Antibody Fv design against a bacterial DUF951 domain-containing protein

A cysteine in a short loop, flanked by two glycines and followed by a histidine, was the landmark of this site on a bacterial DUF951 domain-containing protein. The binder was an antibody Fv. All structures were computed, and every change in binding reflects how a structure prediction model rated that variant's interface, with nothing measured.

Target sequence: MPVPFEVGDIVRLKKQHPCGSQEWEVLRIGADFRLKCLGCGHQVMMARKLVEKNTRGIRKQSDE

Starting design: VH: EVKLEESGGGLVQPGGSMKLSCVASRFPITDMDINWVRQSPEKGLEWVAQIKPKRDNYATHYAESVKGRFTISRDDSKSSVYLQMNNLRAEDTGIYYCTGTNFINWGQGTLVTVSA VL: DIVMTQAAPSVPVTPGESVSISCRSSKSVRKPKGWNQLYWFLQRPGQSPQLLIYRGSLRLSGVPDRFSGSGSGTAFTLRISRVEAEDVGVYYCMQALEYPYTFGAGTKLELK

In silico complex, binder last:
Amino acid sequence: MPVPFEVGDIVRLKKQHPCGSQEWEVLRIGADFRLKCLGCGHQVMMARKLVEKNTRGIRKQSDE
Amino acid sequence: EVKLEESGGGLVQPGGSMKLSCVASRFPITDMDINWVRQSPEKGLEWVAQIKPKRDNYATHYAESVKGRFTISRDDSKSSVYLQMNNLRAEDTGIYYCTGTNFINWGQGTLVTVSA
Amino acid sequence: DIVMTQAAPSVPVTPGESVSISCRSSKSVRKPKGWNQLYWFLQRPGQSPQLLIYRGSLRLSGVPDRFSGSGSGTAFTLRISRVEAEDVGVYYCMQALEYPYTFGAGTKLELK
Repeated sequence: MPVPFEVGDIVRLKKQHPCGSQEWEVLRIGADFRLKCLGCGHQVMMARKLVEKNTRGIRKQSDE
Repeated sequence: EVKLEESGGGLVQPGGSMKLSCVASRFPITDMDINWVRQSPEKGLEWVAQIKPKRDNYATHYAESVKGRFTISRDDSKSSVYLQMNNLRAEDTGIYYCTGTNFINWGQGTLVTVSA
Repeated sequence: DIVMTQAAPSVPVTPGESVSISCRSSKSVRKPKGWNQLYWFLQRPGQSPQLLIYRGSLRLSGVPDRFSGSGSGTAFTLRISRVEAEDVGVYYCMQALEYPYTFGAGTKLELK
């Protein structure tokens, strides 16, 4: 079953980043994700499986 | 959690110059956008300038009202951002805040008064 | 420049009531990729502005769930359910679609 991640999604990860934020913008999707911390702008590459395992919430653009 | 602190405000005559500092602690600013926002009774909140991190080539942006007079800069090794203000005018009077990525973190502000 | 209009300069409220604060923009603040570049701030007396809502509707972590943002394009609403005394202050909207970023004039929430 595919995980419904999209570029532009805001994911909340299990661990808080040292800057104080838990939320990351998805910049790129693939075998690795590029994520940008909303609090400090730090970018990481994270394997898809780790993103899927560590994501505690996803906020999507409203389609209303 | 990153903490921002502004300093360098005070009283200055029209046409004068002043340099504001924004010092970050508890987390480095290396990847952060830093913005200056000022507040006055007459104009409310007004975005002034932004400097982007090294990843974005330290790009800078300015409000038209300050372009050519103000210069934003950063020194990541000192966790600091600066606003050099030249040819100050009465309408530049206000409280100047520095604020970080996505406007999440704000300093306490520093007062700039431009008066004869 | 994008002009941000908050038509009401103040809104009186009784604790426990729900209120709405409106913000309009002179052009759409929605990116082509579909996210509104619209922020809501609270400034309590004597304090710096504090972010509540980003992208028009996304509540910042730690902000009480009685705050919610809605709207799209050019018209946005901040709703505060069951207003509490600490909600007193001035509420500002801001767009960050285009430079210069621009704020509304603010709406002051006052207890009756």

Binder residues carry H: or L: for the heavy or light chain and are numbered sequentially, not by an antibody scheme; residues without a prefix are the target's.

The landmark was Cys40. In the starting model, H:Phe27 of CDR-H1 lay across it and the His17–Pro18–Cys19 loop, while H:Asp31, H:Met32 and CDR-H3 lined the stretch from Leu38 to His42. The light chain reached Glu23, Glu25 and the C-terminal segment from Arg59 to Gln61. Each mutant was built on the best design so far, called the reference, and compared with it. Swaps came in pairs, so their individual effects could only be inferred.

1. H:Asp31Arg/L:Ser61Asn was predicted to weaken binding. H:Asp31 had rested against Gly41 and His42, hydrogen bonding to the histidine; arginine kept the His42 contacts but left Gly41. In CDR-L2, the asparagine turned a glancing contact with Gln22 into a hydrogen bond, while elsewhere the backbone bond between H:Met32 and Cys40 disappeared. A long cation may have suited His42 less well than a short acid, and the starting design remained the reference.

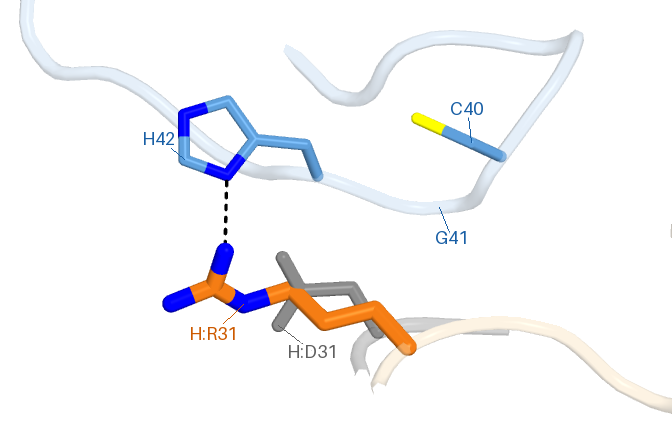
H:Asp31Arg beside Cys40, Gly41 and His42, with the old side chain in gray, the new one in orange and target residues in blue. These views use one predicted model apiece and draw its polar contacts as dashes; only those that persist from model to model count as bonds in the text.

2. H:Asn102Tyr/L:Gly34Asn left the modelled interaction about the same. In CDR-H3, the asparagine's hydrogen bond to the Leu38 backbone gave way to a tyrosine that leaned on Lys36 and Leu38 and bonded to Glu25. L:Asn34 added a backbone hydrogen bond to Gln61, which the glycine had only brushed. However, H:Met32 lost its backbone bond to Cys40 and H:Thr101 slipped off that residue, so gains and losses may have cancelled. Neither swap was kept.

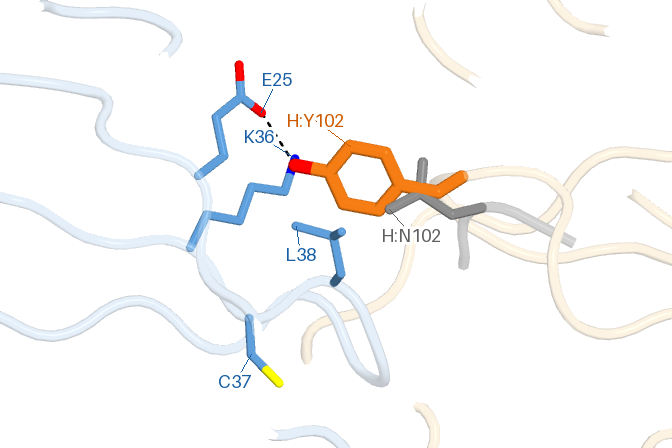
H:Asn102Tyr with Glu25, Lys36, Cys37 and Leu38.

3. H:Phe27Leu/L:Trp35Leu was predicted to destabilize the complex severely. The phenylalanine had covered His17, Pro18, Cys19 and Cys40, and the CDR-L1 tryptophan had lain along Arg59, Lys60 and Gln61 while hydrogen bonding to the Gly8 backbone. The mutant could not be placed reliably on the target, so its contacts were unreadable. Leucine offers neither a broad flat face nor an indole NH, but either loss, or both, could have been responsible. The mutant was discarded.

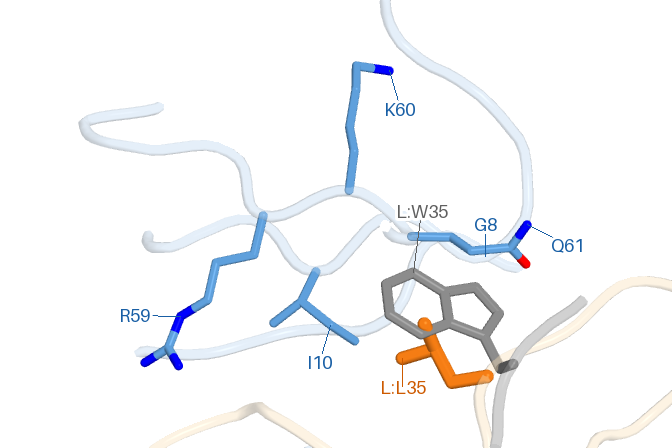
L:Trp35Leu, laid onto the earlier design's pose, with Gly8, Ile10, Arg59, Lys60 and Gln61.

4. H:Arg55Tyr/H:Ile104Val made no appreciable difference to predicted binding. The CDR-H2 arginine had touched Gln43 while sitting near the like charge of Arg34. Tyrosine removed that charge and settled against Gly41, bonding to its backbone. In CDR-H3, valine grazed Leu38 alone, where isoleucine had also grazed Gly39. Relieving the apparent repulsion brought no net benefit in this pairing, and the reference stood.

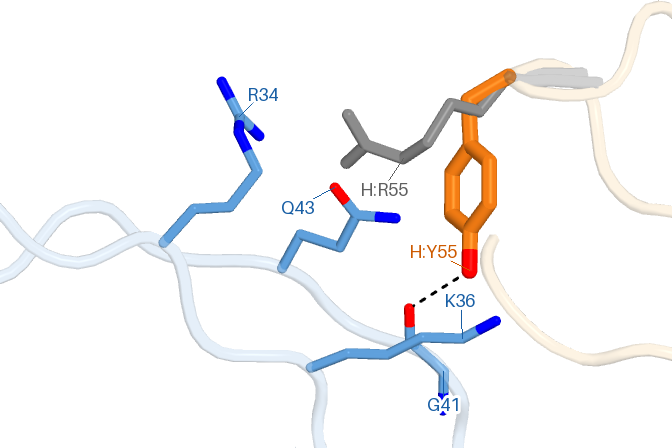
H:Arg55Tyr with Arg34, Lys36, Gly41 and Gln43.

5. With H:Asp31Tyr/L:Arg30Tyr, the modelled interaction held roughly steady. H:Tyr31 lay against His42 but gave up the aspartate's hydrogen bond and its Gly41 contact. In CDR-L1, the other tyrosine made firmer contact with Gln61 than the arginine had, while L:Lys33 reached Val7 and L:Leu58 reached Ile10. The added packing may have compensated for the lost bond, but the pair was not adopted.

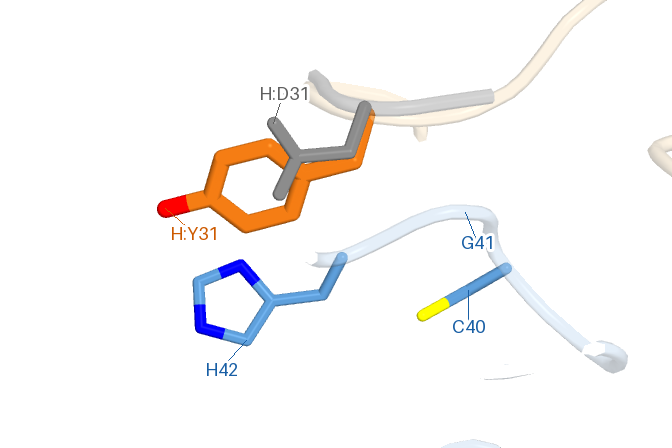
H:Asp31Tyr beside Cys40, Gly41 and His42.

6. H:Thr101Ile/L:Leu58Thr was predicted neither to improve nor to impair binding. Isoleucine sat on Gly39 and Cys40 just as threonine had, suggesting that this CDR-H3 position did not need a hydroxyl. L:Thr58 kept the leucine's contact with Arg59 and added a hydrogen bond to it. L:Arg30 and L:Trp35 picked up Glu64, but backbone bonds from H:Met32 to Cys40 and from L:Arg59 to the target's Arg59 were lost. The reference was unchanged.

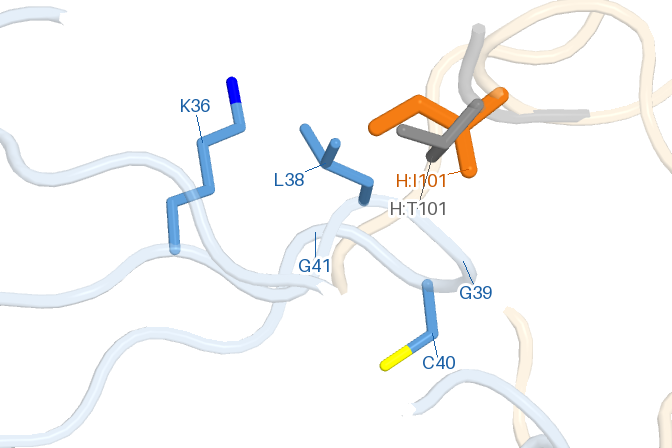
H:Thr101Ile with Lys36, Leu38, Gly39, Cys40 and Gly41.

7. The modelled interaction got weaker with L:Arg30Gln/L:Tyr54Glu. The framework tyrosine had rested on Leu38 and hydrogen bonded to Glu23; glutamate lost the bond and only skimmed the leucine. L:Gln30 made no lasting contact, though the arginine had itself only brushed Gln61 and Ser62, and the H:Met32 backbone bond went again. A carboxylate between a hydrophobic side chain and another acid seemed the likelier culprit. Both swaps were dropped.

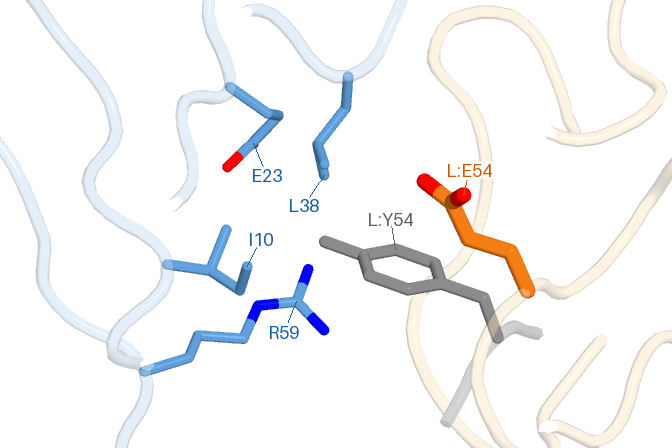
L:Tyr54Glu with Ile10, Glu23, Leu38 and Arg59.

8. H:Phe27Leu/L:Lys33Asp was predicted to impair binding greatly. Again the model found no dependable placement for the Fv, this time with L:Trp35 intact. L:Lys33 had made only a marginal contact with Gln61, so suspicion fell on the loss of the ring over Pro18 and the cysteines, although the charge reversal in CDR-L1 could also have contributed. The mutant was set aside.

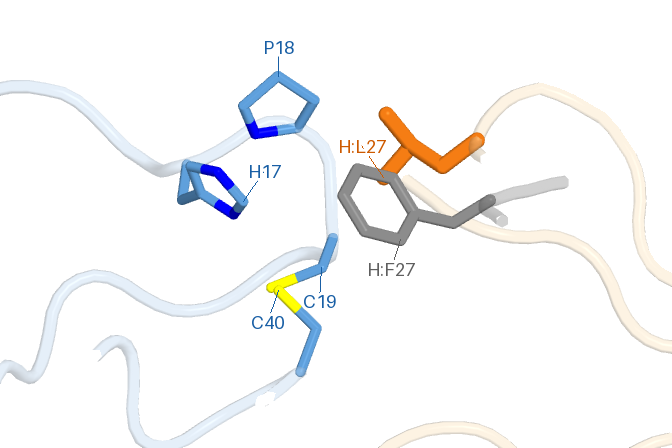
H:Phe27Leu with His17, Pro18, Cys19 and Cys40.

9. H:Phe27Leu/L:Arg55Ser weakened the modelled interaction. Here the contacts could be read: leucine still touched Pro18 and Cys19 but no longer reached His17 or Cys40, so it failed to bridge the two loops. In CDR-L2, serine gave up the arginine's salt bridge to Glu25 and found no stable partner. Both swaps removed contacts without replacing them, and neither was retained.

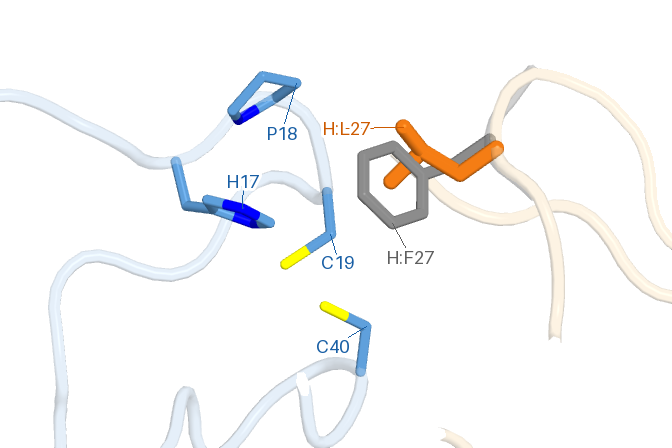
H:Phe27Leu against His17, Pro18, Cys19 and Cys40.

10. H:Phe27Gly/L:Ser61Phe was predicted to destabilize the complex. Without a side chain, H:Gly27 had no persistent contact with either cysteine loop. L:Phe61, despite its size, only grazed Gln22 as the serine had, and a new contact between L:Leu58 and Ile10 evidently did not make up the difference. The starting design stayed as the reference.

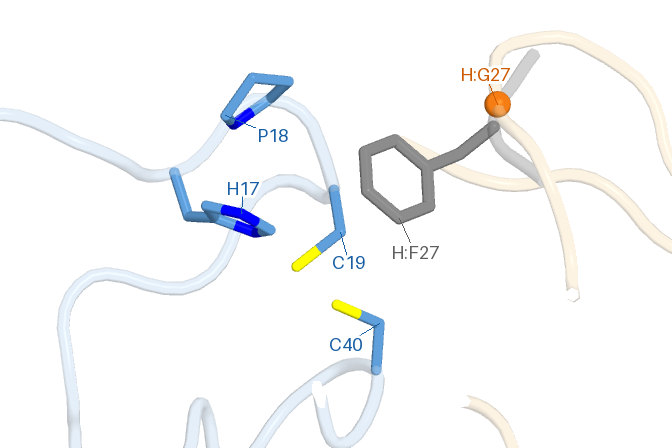
H:Phe27Gly with His17, Pro18, Cys19 and Cys40.

11. Predicted binding was essentially unchanged by L:Lys33Phe/L:Arg55Tyr. L:Phe33 remained at the fringe of Gln61, like the lysine. L:Tyr55 traded the Glu25 salt bridge for contact with Ile10, which L:Leu58 also joined, and H:Arg55 gained a hydrogen bond to the Gly41 backbone. The salt bridge thus looked replaceable when a ring could lie on the neighbouring hydrophobic strand. The pair was not carried forward.

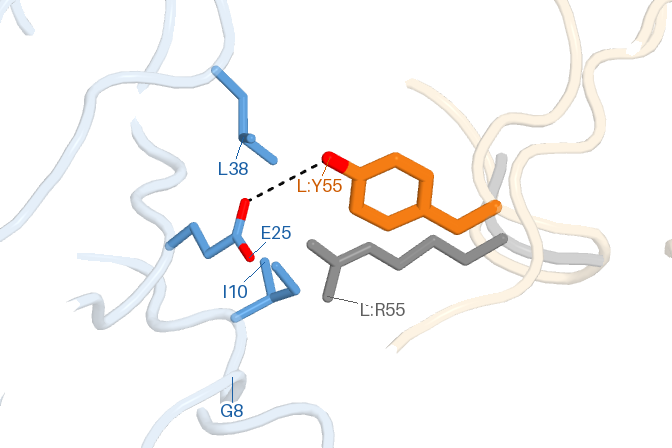
L:Arg55Tyr with Gly8, Ile10, Glu25 and Leu38.

12. H:Phe27Tyr/L:Tyr54Leu was predicted to strengthen binding. Tyrosine preserved the ring's coverage of His17, Pro18, Cys19 and Cys40, with no evident bond from its hydroxyl. L:Leu54 only brushed Leu38 and could not bond to Glu23, but L:Ser61 now did. L:Ser57 replaced L:Arg59 in making a backbone bond to the target's Arg59, and L:Leu58 met Ile10. A smaller, uncharged residue at L:54 may have let CDR-L2 settle differently, though the credit could not be divided. This mutant became the reference.

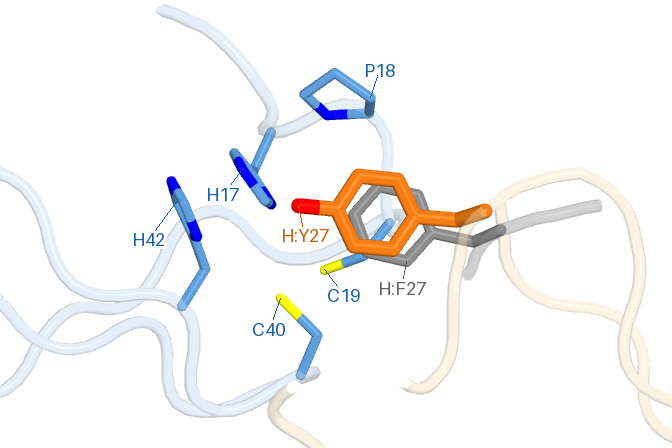
H:Phe27Tyr with His17, Pro18, Cys19, Cys40 and His42.

13. The modelled interaction got much weaker with H:Tyr27Gly/L:Gly34Met. Glycine abandoned the ring's contacts on both loops, and the reference's backbone bonds from H:Glu1 to Pro18 and H:Val2 to Cys19 vanished too, as did the L:Ser61 bond to Glu23. L:Met34 stayed marginal to Gln61, although L:Lys33 gained a backbone bond there. The ring may therefore also have helped hold the heavy chain's N-terminus against the target. The mutant was rejected.

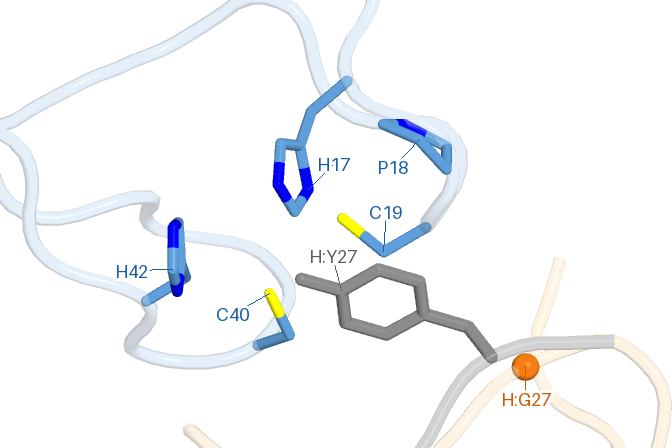
H:Tyr27Gly with His17, Pro18, Cys19, Cys40 and His42.

14. H:Asp31Gln/L:Lys33Thr was predicted to impair binding. Glutamine still touched and hydrogen bonded to His42 but left Gly41, while L:Thr33 skimmed Gln61 much as the lysine had. These small changes did not fully explain the result, since tyrosine at H:31 had also lost Gly41 without a net penalty. The reference kept its aspartate and lysine.

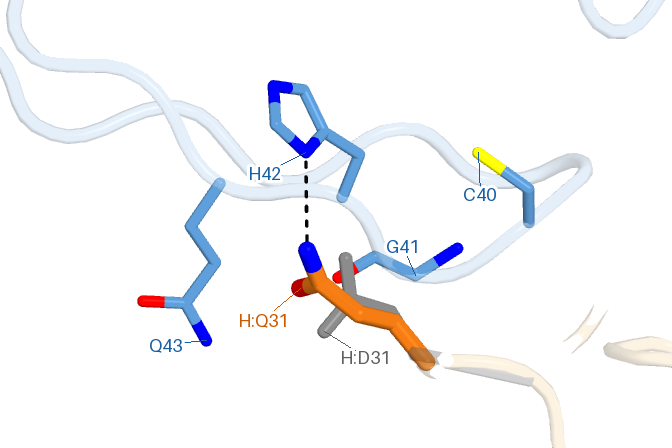
H:Asp31Gln with Cys40, Gly41, His42 and Gln43.

15. H:Thr101Pro/L:Arg55Phe was predicted to improve binding. Proline kept the threonine's seat on Gly39 and Cys40 and may have stiffened CDR-H3. L:Phe55 retained the contact with Ile10 that the arginine made in this reference, while shedding the Glu25 salt bridge. L:Trp35 and L:Ser57 reached Glu64 and L:Ser61 closed onto Gln22, although the H:Met32 backbone bond to Cys40 was lost. Both swaps were kept, with neither shown to be responsible alone.

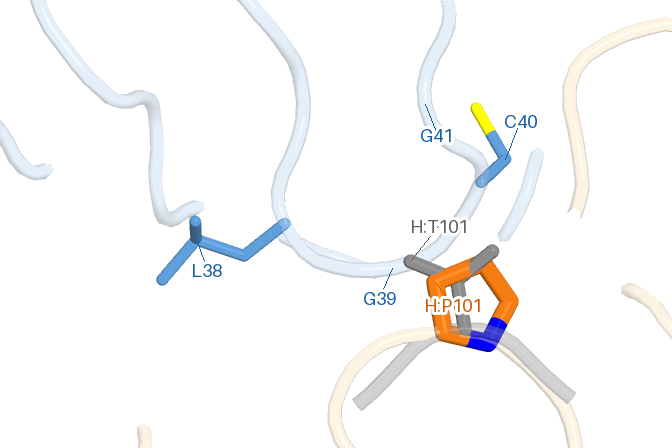
H:Thr101Pro with Leu38, Gly39, Cys40 and Gly41.

That mutant was the best of the run. Carrying H:Phe27Tyr/H:Thr101Pro/L:Tyr54Leu/L:Arg55Phe, it had a confidently modelled interface and was predicted to bind far more strongly than the starting design.

Final design: VH: EVKLEESGGGLVQPGGSMKLSCVASRYPITDMDINWVRQSPEKGLEWVAQIKPKRDNYATHYAESVKGRFTISRDDSKSSVYLQMNNLRAEDTGIYYCTGPNFINWGQGTLVTVSA VL: DIVMTQAAPSVPVTPGESVSISCRSSKSVRKPKGWNQLYWFLQRPGQSPQLLILFGSLRLSGVPDRFSGSGSGTAFTLRISRVEAEDVGVYYCMQALEYPYTFGAGTKLELK

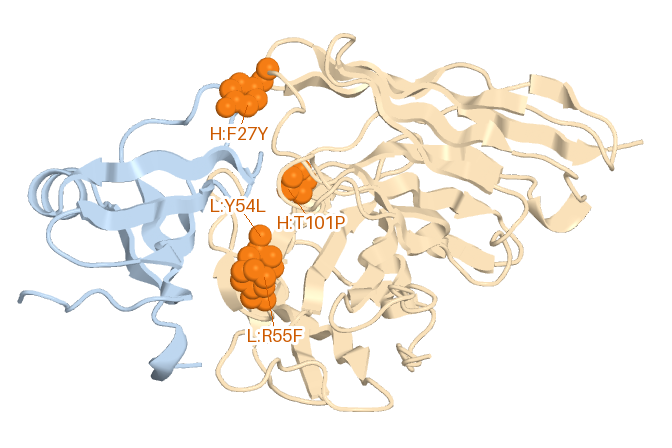
The whole final complex, with the target in pale blue, the binder in pale orange and side chains that differ from the start as orange spheres.

The predictions most consistently favored an aromatic ring at H:27, spanning His17, Pro18, Cys19 and Cys40; every mutant with leucine or glycine there fared worse. Along the Cys40 loop, they favored keeping aspartate at H:31 beside His42, with proline at H:101 over Gly39 and Cys40 and asparagine at H:102 bonding to the Leu38 backbone.

On the light chain, the favored arrangement placed L:Phe55 and L:Leu58 on Ile10, leucine at L:54 by Leu38, and small serines at L:57 and L:61 bonding to Arg59, Glu64 and Glu23. L:Trp35, linking Gly8 and Ile10 to the C-terminal segment, looked worth keeping, though it was never tested alone. The predictions argued against an acid at L:54 and, more tentatively, against arginine or glutamine at H:31. The Glu25 salt bridge and the H:Met32 backbone bond appeared expendable, and extra hydrogen bonds at the rim did not reliably improve predicted binding.